# Fitting a helical minibinder to a DUF2147 domain

How can a small helical protein grip a surface that mixes greasy side chains, positive charges and exposed backbone? It must cover the nonpolar patches without depriving polar groups of the partners they have in water. That is the problem on this face of a DUF2147 domain-containing protein from Bacteroidota.

Target sequence: MREKKENRMKHITKVTIAIFLFACQFIAQAQEAPDNIIGIWLNDDKTNKIEIYKVGDTYSGKIIWIAQLENNPGLNPKDKNNPNPDKRNQSILGMDIITGLSFSDGKWINGTIYTPQKGIYADCEVELHSDKQLNLVVSKGMFTRTKTWIKE

Starting binder sequence: DVKLLRRLKRRLFDFDDPDELDEIFEEFRPVFKKLAKEKGEEGMYEKFLKMFKSAKNPQEKVEAFEFGFFALRPEYLGEDEEDEEEED

The two are predicted to dock like this:
């Protein structure tokens, strides 16, 4: 009797394709390294530059430049709208406005962002659109908005 | 109407001066009162008023609006605003 042999070439081909797809998945995720967010970013309305830097296993962002001061060097903007009255005399320049971003699955998540101009704390996440552009997702309750920051 | 509510929601993210929150309140309040009454939800309107009027800072004012817009969700805001709206 003739045995029906399994088609080993098709099996090897299927395994090869599966390994390749799995490897491509790893390569795509490896392209987003956690430290890719580090740098100096111009915010969406071009009023501030924020330096993102690493703090332990998380990332923070501080205001290092305020456009208003270019033409008003004697100004020292204060955090006058802060929900905590004890913080209202703190300078905005040098303030950490982003804290707690942690890298997970190609994104930086679980962050808190504070907007001194508005006096509002909110949640944030970051995705990199490219090495020169990040998308900042800001959410508070049911309100969500995406902002675009550009790397200097 | 729905257009007004969508515009006010956008302003809550885009304001530059916290004093704008009081302007948004005066525009939102009468529309919310009307819509809450139509839904039989006058208690939610009263809660919104108490939250906003007792707010001590811009963040608490925004939190009052979060409550107010949540109480009106989904019937008054539609599902997706970006596509088709913008004429202006």
């Amino acid at each position: 009797m003739r045995e029906k042999k399994e088609n080993r070439m098709k099996h090897i081909t299927k395994v090869t394709i599966a390994i390749f797809l799995f490897a491509c998945q790893f390569i795509a995720q490896a392209q987003e390294a956690p430290d890719n967010i580090i740098g100096i970013w111009l915010n969406d309305d071009k009023t501030n530059k924020i330096e993102i830097y690493k703090v332990g296993d998380t990332y923070s962002g501080k205001i290092i430049w305020i456009a208003q001061l270019e033409n008003n060097p004697g100004l020292n903007p204060k955090d006058k709208n802060n929900p905590n009255p004890d913080k209202r005399n703190q300078s905005i320049l040098g303030m950490d406005i982003i804290t707690g971003l942690s890298f997970s699955d190609g994104k930086w998540i679980n962050g808190t962002i504070y907007t001194p101009q508005k006096g509002i704390y909110a949640d944030c996440e970051v995705e990199l659109h490219s090495d020169k552009q990040l998308n900042l997702v800001v959410s508070k309750g049911m309100f969500t908005r995406t902002k675009t920051w550009i790397k200097e | 109407d729905v257009k007004l509510l969508r515009r006010l929601k956008r302003r809550l993210f885009d304001f530059d001066d916290p004093d704008e929150l009081d302007e948004i309140f005066e525009e939102f309040r009468p529309v919310f009162k009307k819509l809450a009454k139509e839904k039989g939800e006058e208690g939610m309107y009263e809660k919104f008023l108490k939250m906003f009027k007792s707010a001590k800072n811009p963040q608490e004012k925004v939190e009052a609006f979060e409550f107010g817009f949540f109480a009106l969700r989904p019937e008054y805001l539609g599902e997706d605003e970006e596509d088709e709206e913008e004429e202006d």

The site consists of strands and loops, where the target's Ile120, Tyr121, Met142 and Phe143 lie among Lys118, Lys140 and Arg145. The binder approaches mainly with helix 1, the following loop and helix 4. All structures and outcomes here are computed, and none is measured.

In each trial, a script makes swaps in the parent sequence, meaning the best binder so far, and the variant is compared with that parent.

## Trial 1: p.Leu12Ile, p.Asp16Glu and p.Leu77Glu

Binder Leu12, in helix 1, rests against target Phe143. Of the loop residues, Asp16 makes a backbone hydrogen bond to target Gln117, while Leu77 has no lasting target contact.

The variant comes out ahead in the prediction and becomes the parent sequence. Ile12 keeps the nonpolar contact, Glu16 only grazes Gln117, and Glu77 stays clear. Binder Phe15 now reaches target Ile120, which may help, but no single swap can be credited.

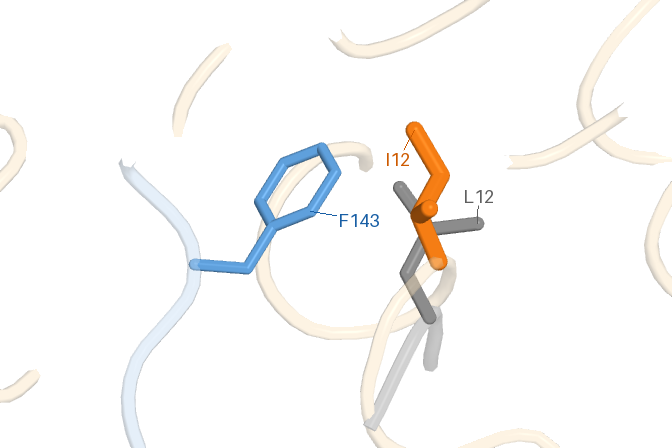
Close-up of p.Leu12Ile beside target Phe143, with the old side chain gray, the new one orange and target residues blue. Only one of the repeated predictions is pictured each time, with dashes for its possible hydrogen bonds; the text goes by what most predictions agree on, which may be fewer bonds.

## Trial 2: p.Gln59Glu

In helix 4, binder Gln59 lies against target Pro83 and Ile120 and hydrogen-bonds to the backbone of Tyr121.

Computed binding goes down sharply, so the parent stays. Glu59 forms a salt bridge with target Lys140, but the backbone bond disappears, as does binder Glu66's bridge to that lysine. Glutamate lacks glutamine's side-chain hydrogen-bond donor, and its charge may be costly to bury here.

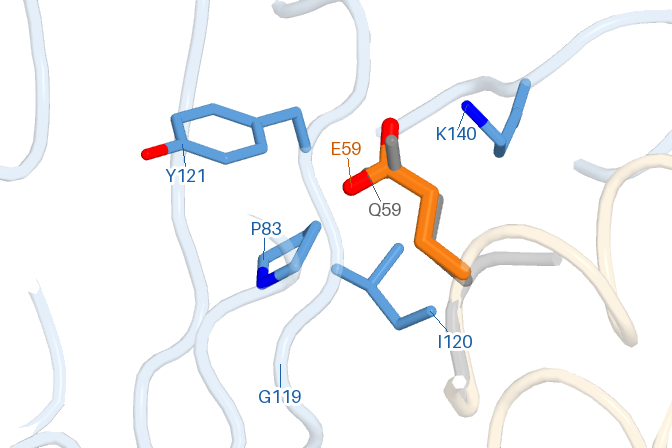
p.Gln59Glu with target Pro83, Ile120, Tyr121 and Lys140.

## Trial 3: p.Phe13Ile and p.Ala71Leu

Binder Phe13, in helix 1, covers target Val138, Ser139 and Phe143 through Arg145, and its backbone hydrogen-bonds to Lys118. Ala71, in helix 4, makes no persistent target contact.

This pair outperforms the parent in silico, and both swaps are carried forward. Ile13 covers the same patch plus Lys140, while Leu71 stays off the target. The backbone bond to Lys118 passes to binder Phe15, and binder Asp14 gains a salt bridge with target Lys147. The smaller isoleucine may seat the helix better, though Leu71 could contribute indirectly.

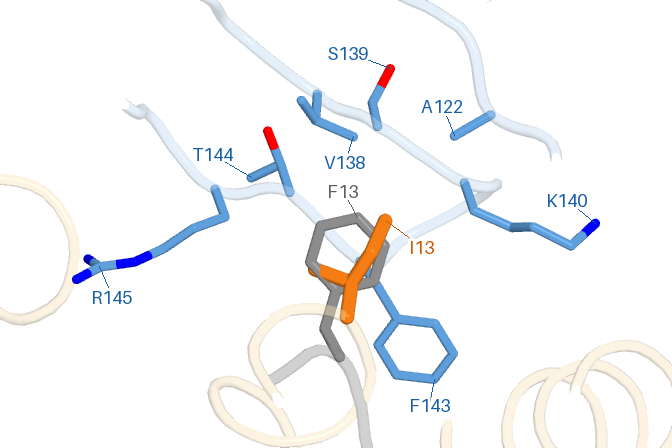
p.Phe13Ile among target Val138, Lys140, Phe143 and Arg145.

## Trial 4: p.Asp14Glu, p.Glu16Met and p.Tyr76Ser

Binder Asp14, in helix 1, forms salt bridges with target Arg145 and Lys147. Glu16 brushes target Gln117, and Tyr76, in helix 4, brushes Met142.

The modelled interaction gets weaker, and the swaps are dropped. Met16 makes a backbone hydrogen bond to Gln117, but Ser76 leaves the target and Glu14 loses the salt bridges. The longer acid may misplace its charge, although this trial does not isolate it.

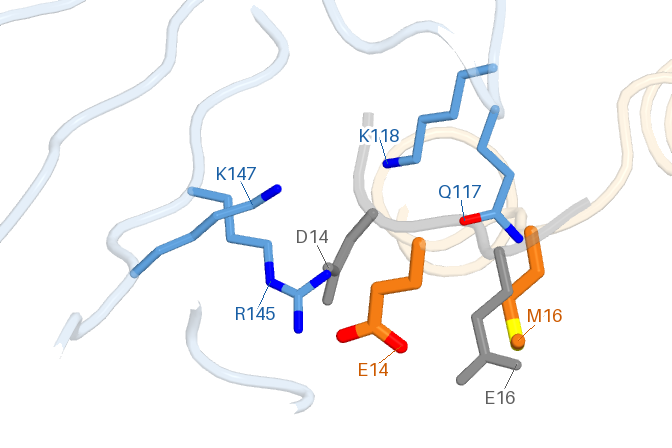
p.Asp14Glu and p.Glu16Met near target Gln117, Lys118, Arg145 and Lys147.

## Trial 5: p.Gln59Glu

In the present parent, binder Gln59 touches target Pro83 and Lys140 and hydrogen-bonds to the Tyr121 backbone.

The variant falls far behind in the prediction and is discarded. Glu59 bridges to Lys140 and this time keeps a bond to Tyr121, while binder Val62 loses contact with target Ile120 and Lys140. A missing hydrogen bond therefore cannot be the whole explanation; the charge itself probably suits this spot poorly.

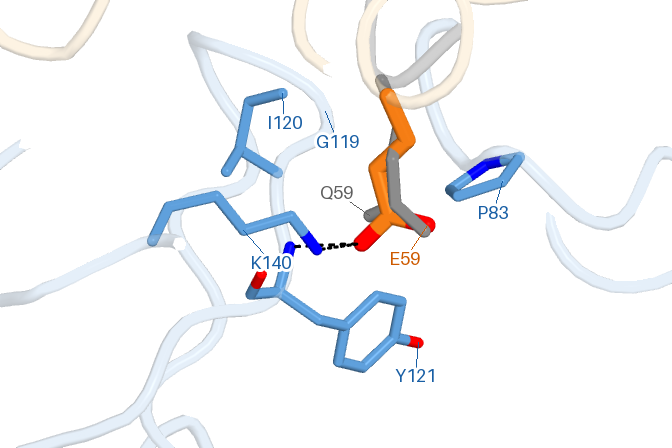
p.Gln59Glu beside target Pro83, Ile120, Tyr121 and Lys140.

## Trial 6: p.Lys53Glu

Binder Lys53 sits in helix 3, without a regular partner on the target.

Computed binding holds about level, and the parent is retained. Glu53 finds no partner either, so the charge reversal is probably too remote to matter.

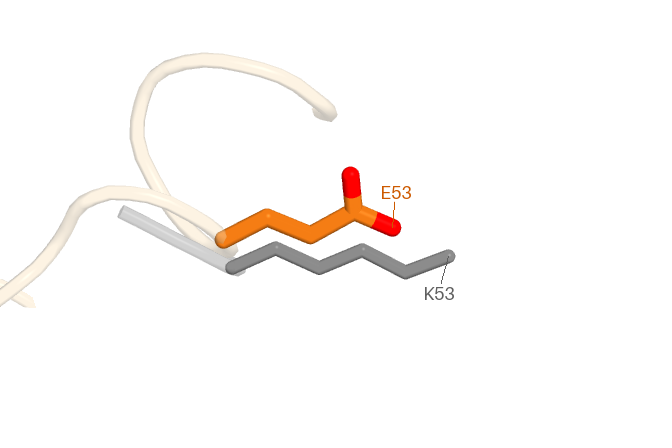
p.Lys53Glu, with no target residue near enough to draw.

## Trial 7: p.Phe15Ala and p.Pro58Phe

Binder Phe15 leans from its loop onto target Lys118 and Ile120, with a backbone hydrogen bond to the lysine. Pro58, in helix 4, lightly touches both residues and target Asn81.

The variant underperforms badly in silico and is set aside. No reliable bound arrangement emerges, so new contacts cannot be read. Removing a ring at 15 could leave a gap, and adding one at 58 could cause crowding.

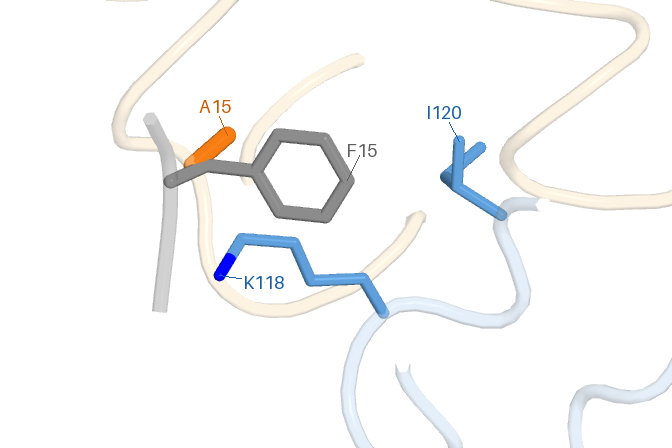
p.Phe15Ala near target Lys118 and Ile120, with the variant laid onto the earlier design's pose.

## Trial 8: p.Glu66Gln

Binder Glu66, in helix 4, pairs its charge with target Lys140 and rests on Phe143.

The modelled interaction is essentially unchanged, and Glu66 stays. Gln66 lies against both residues without the salt bridge, suggesting that packing matters more than charge here.

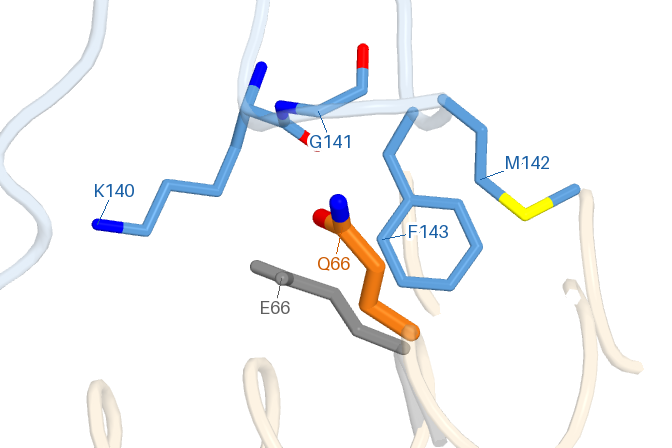
p.Glu66Gln with target Lys140, Met142 and Phe143.

## Trial 9: p.Phe65Ile

Binder Phe65, also in helix 4, contacts target Phe143.

The prediction comes out roughly even, leaving the parent in place. Ile65 has no lasting target contact, while binder Glu66 gains contact with target Met142. The lost ring may be dispensable because other binder residues also cover Phe143.

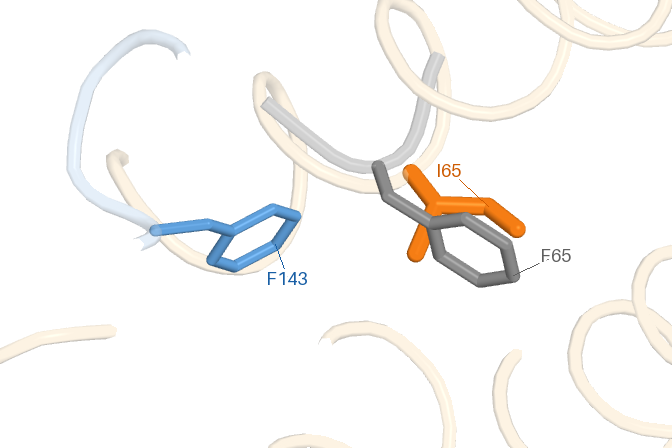
p.Phe65Ile beside target Phe143.

## Trial 10: p.Pro58His

Binder Pro58 just reaches target Asn81, Lys118 and Ile120.

Computed binding drops steeply, and the swap is rejected. The model cannot place this variant with confidence. Since only one residue changes, a lightly touching position evidently can matter greatly, perhaps because a bulky, rigid ring has no room there.

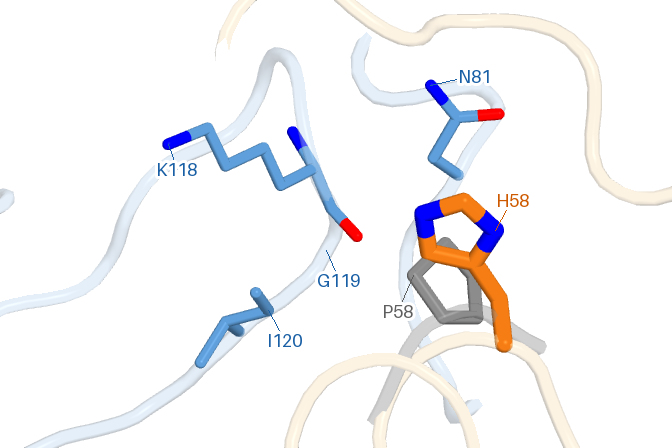
p.Pro58His near target Asn81, Lys118 and Ile120.

## Trial 11: p.Arg11Tyr and p.Gln59Glu

Binder Arg11, in helix 1, has no consistent target contact. Gln59 meets target Pro83, Lys140 and the Tyr121 backbone.

The modelled interaction gets much weaker, so neither swap is kept. Tyr11 remains off the target, and Glu59 trades the Tyr121 hydrogen bond for a bridge to Lys140. Given its results alone, glutamate is the likely cause.

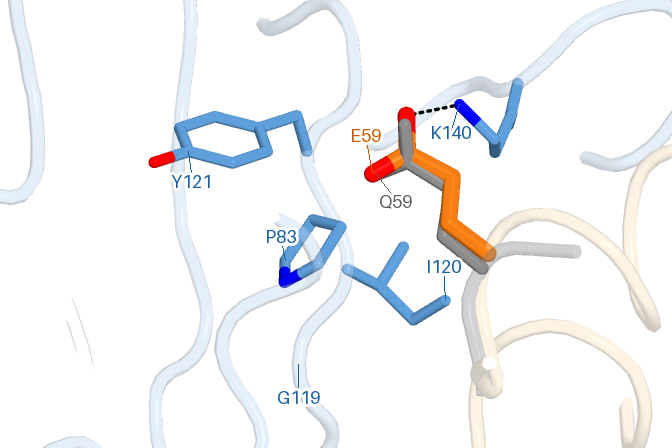
p.Gln59Glu among target Pro83, Ile120, Tyr121 and Lys140.

## Trial 12: p.Pro58Gly and p.Phe70Tyr

Binder Pro58 skims target Asn81, Lys118 and Ile120, while Phe70, further along helix 4, skims Met142.

In silico, the variant performs about as well as the parent, which is retained. Gly58 still grazes Ile120, and Tyr70 grazes Met142. Tolerance of glycine suggests that position 58 needs smallness more than proline specifically.

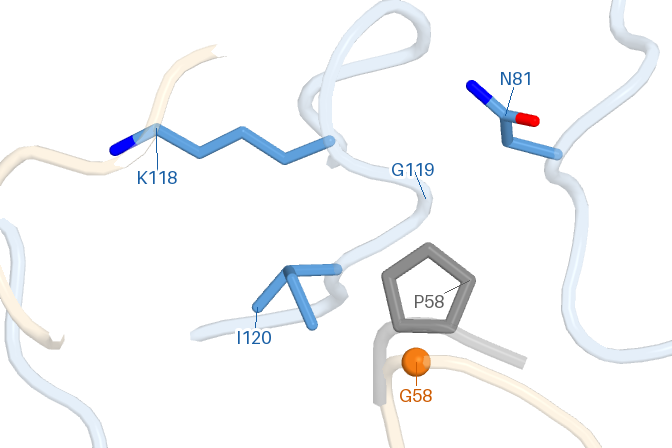
p.Pro58Gly near target Asn81, Lys118 and Ile120.

## Trial 13: p.Lys9Leu, p.Ile13Tyr and p.Pro58Tyr

Binder Lys9, in helix 1, lies on target Met142 and Phe143 and hydrogen-bonds to the Met142 backbone. Ile13 covers the patch around target Phe143 and Arg145, and Pro58 sits lightly by Ile120.

This combination comes out far behind in the prediction and goes no further. It yields no trustworthy complex. Another bulky ring at 58 could be explanation enough, so the helix 1 swaps cannot be judged separately.

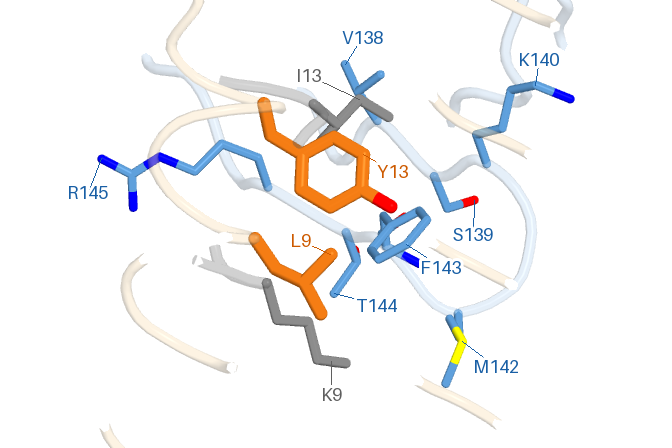
p.Ile13Tyr and p.Lys9Leu near target Val138, Met142, Phe143 and Arg145, with the variant laid onto the earlier design's pose.

## Trial 14: p.Ile12Val, p.Pro58Arg and p.Tyr76Phe

Binder Ile12 rests on target Phe143. Pro58 makes glancing contact with target Asn81, Lys118 and Ile120, as Tyr76 does with Met142.

Computed binding goes down, and the parent stands. Val12 keeps its contact, Phe76 settles on Met142, and Arg58 hydrogen-bonds to Asn81 and the backbones of Gln117 and Lys118. Flexible arginine may fit where rings do not, but these added contacts do not explain the decline.

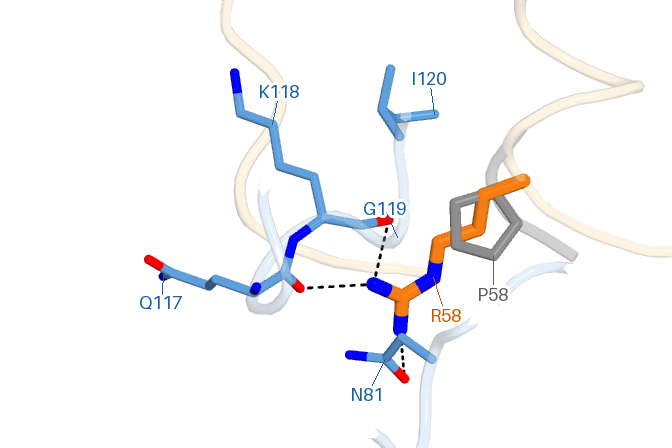
p.Pro58Arg with target Asn81, Gln117, Lys118 and Ile120.

## Trial 15: p.Phe70Glu

Binder Phe70 sits at the edge of the interface, just brushing target Met142.

The modelled interaction gets stronger, and this variant becomes the parent sequence. Glu70 also only brushes Met142. Binder Glu66 now packs against that methionine, while Ile13 regains a backbone bond to target Lys118 but covers less surface. Similar shifts occur in variants that do not improve, so the contacts leave the gain unexplained. An acid may simply suit the rim of a positively charged site.

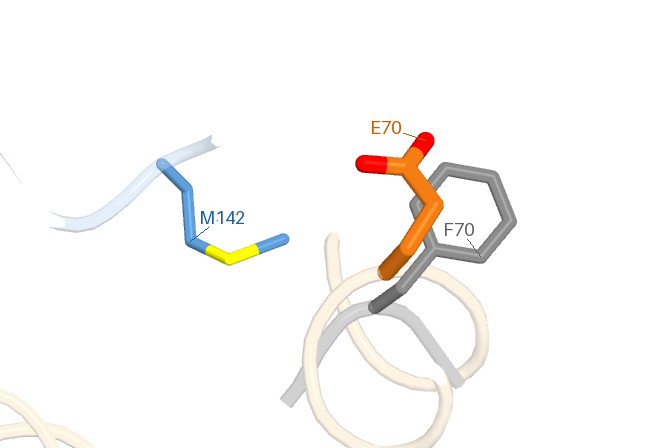
p.Phe70Glu beside target Met142.

## Trial 16: p.Arg29Lys, p.Gln59Glu and p.Glu86Asp

Binder Arg29, in helix 2, and Glu86, in helix 5, have no stable target contacts. Gln59 lies against target Pro83 and Tyr121, hydrogen-bonding to the latter's backbone.

The variant underperforms by a wide margin in silico and is not adopted. Lys29 and Asp86 stay clear of the target. Glu59 keeps the backbone bond and bridges to target Lys140, but binder Glu63 loses its own bridge and Val62 loses packing. Again, an acid at 59 seems to disturb its neighbours' contacts.

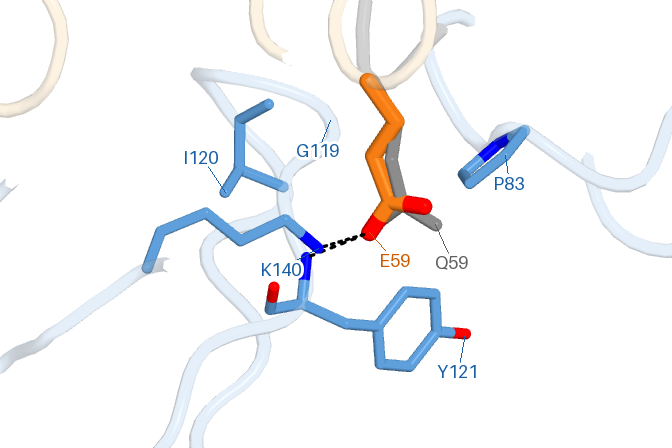
p.Gln59Glu next to target Pro83, Ile120, Tyr121 and Lys140.

## The resulting design

The best design comes from trial 15 and carries p.Leu12Ile, p.Phe13Ile, p.Asp16Glu, p.Phe70Glu, p.Ala71Leu and p.Leu77Glu. It comes out far ahead of the starting binder in the prediction, with a confidently modelled interface.

Final binder sequence: DVKLLRRLKRRIIDFEDPDELDEIFEEFRPVFKKLAKEKGEEGMYEKFLKMFKSAKNPQEKVEAFEFGFELLRPEYEGEDEEDEEEED

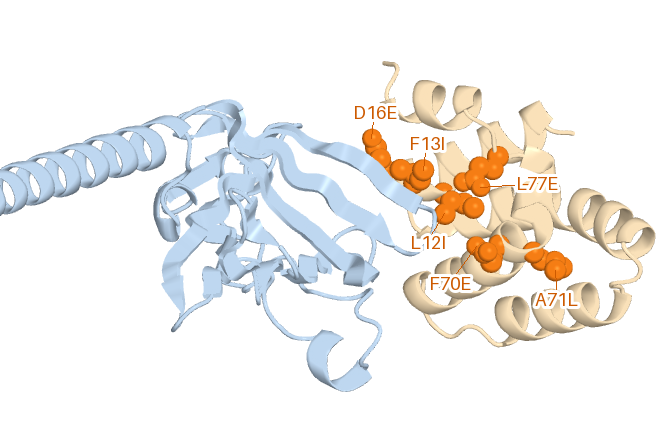
The whole final complex, with the target pale blue, the binder pale orange and side chains that differ from the start as orange spheres.

## What this target wants from a binder

The predictions favor nonpolar cover over target Phe143, supplied by binder Ile12, Ile13, Val62, Phe65 and Phe69 with the hydrocarbon portions of Lys9 and Glu66. Binder Phe15 covers target Lys118 and Ile120. Within this arrangement, isoleucine is tolerated at 65 and glutamine at 66.

Among polar binder positions, they favor neutral glutamine at 59, against the target's Tyr121 backbone, and probably a short acid at 14, facing Arg145. Binder Glu63 and Glu66 pair with target Lys140, and glutamate is preferred to phenylalanine at position 70. Position 58 does best small, as proline or glycine.

The predictions disfavor bulky rings at 58 and glutamate at 59, even though that glutamate reliably forms a salt bridge. On this surface, a new contact has to be weighed against what it displaces.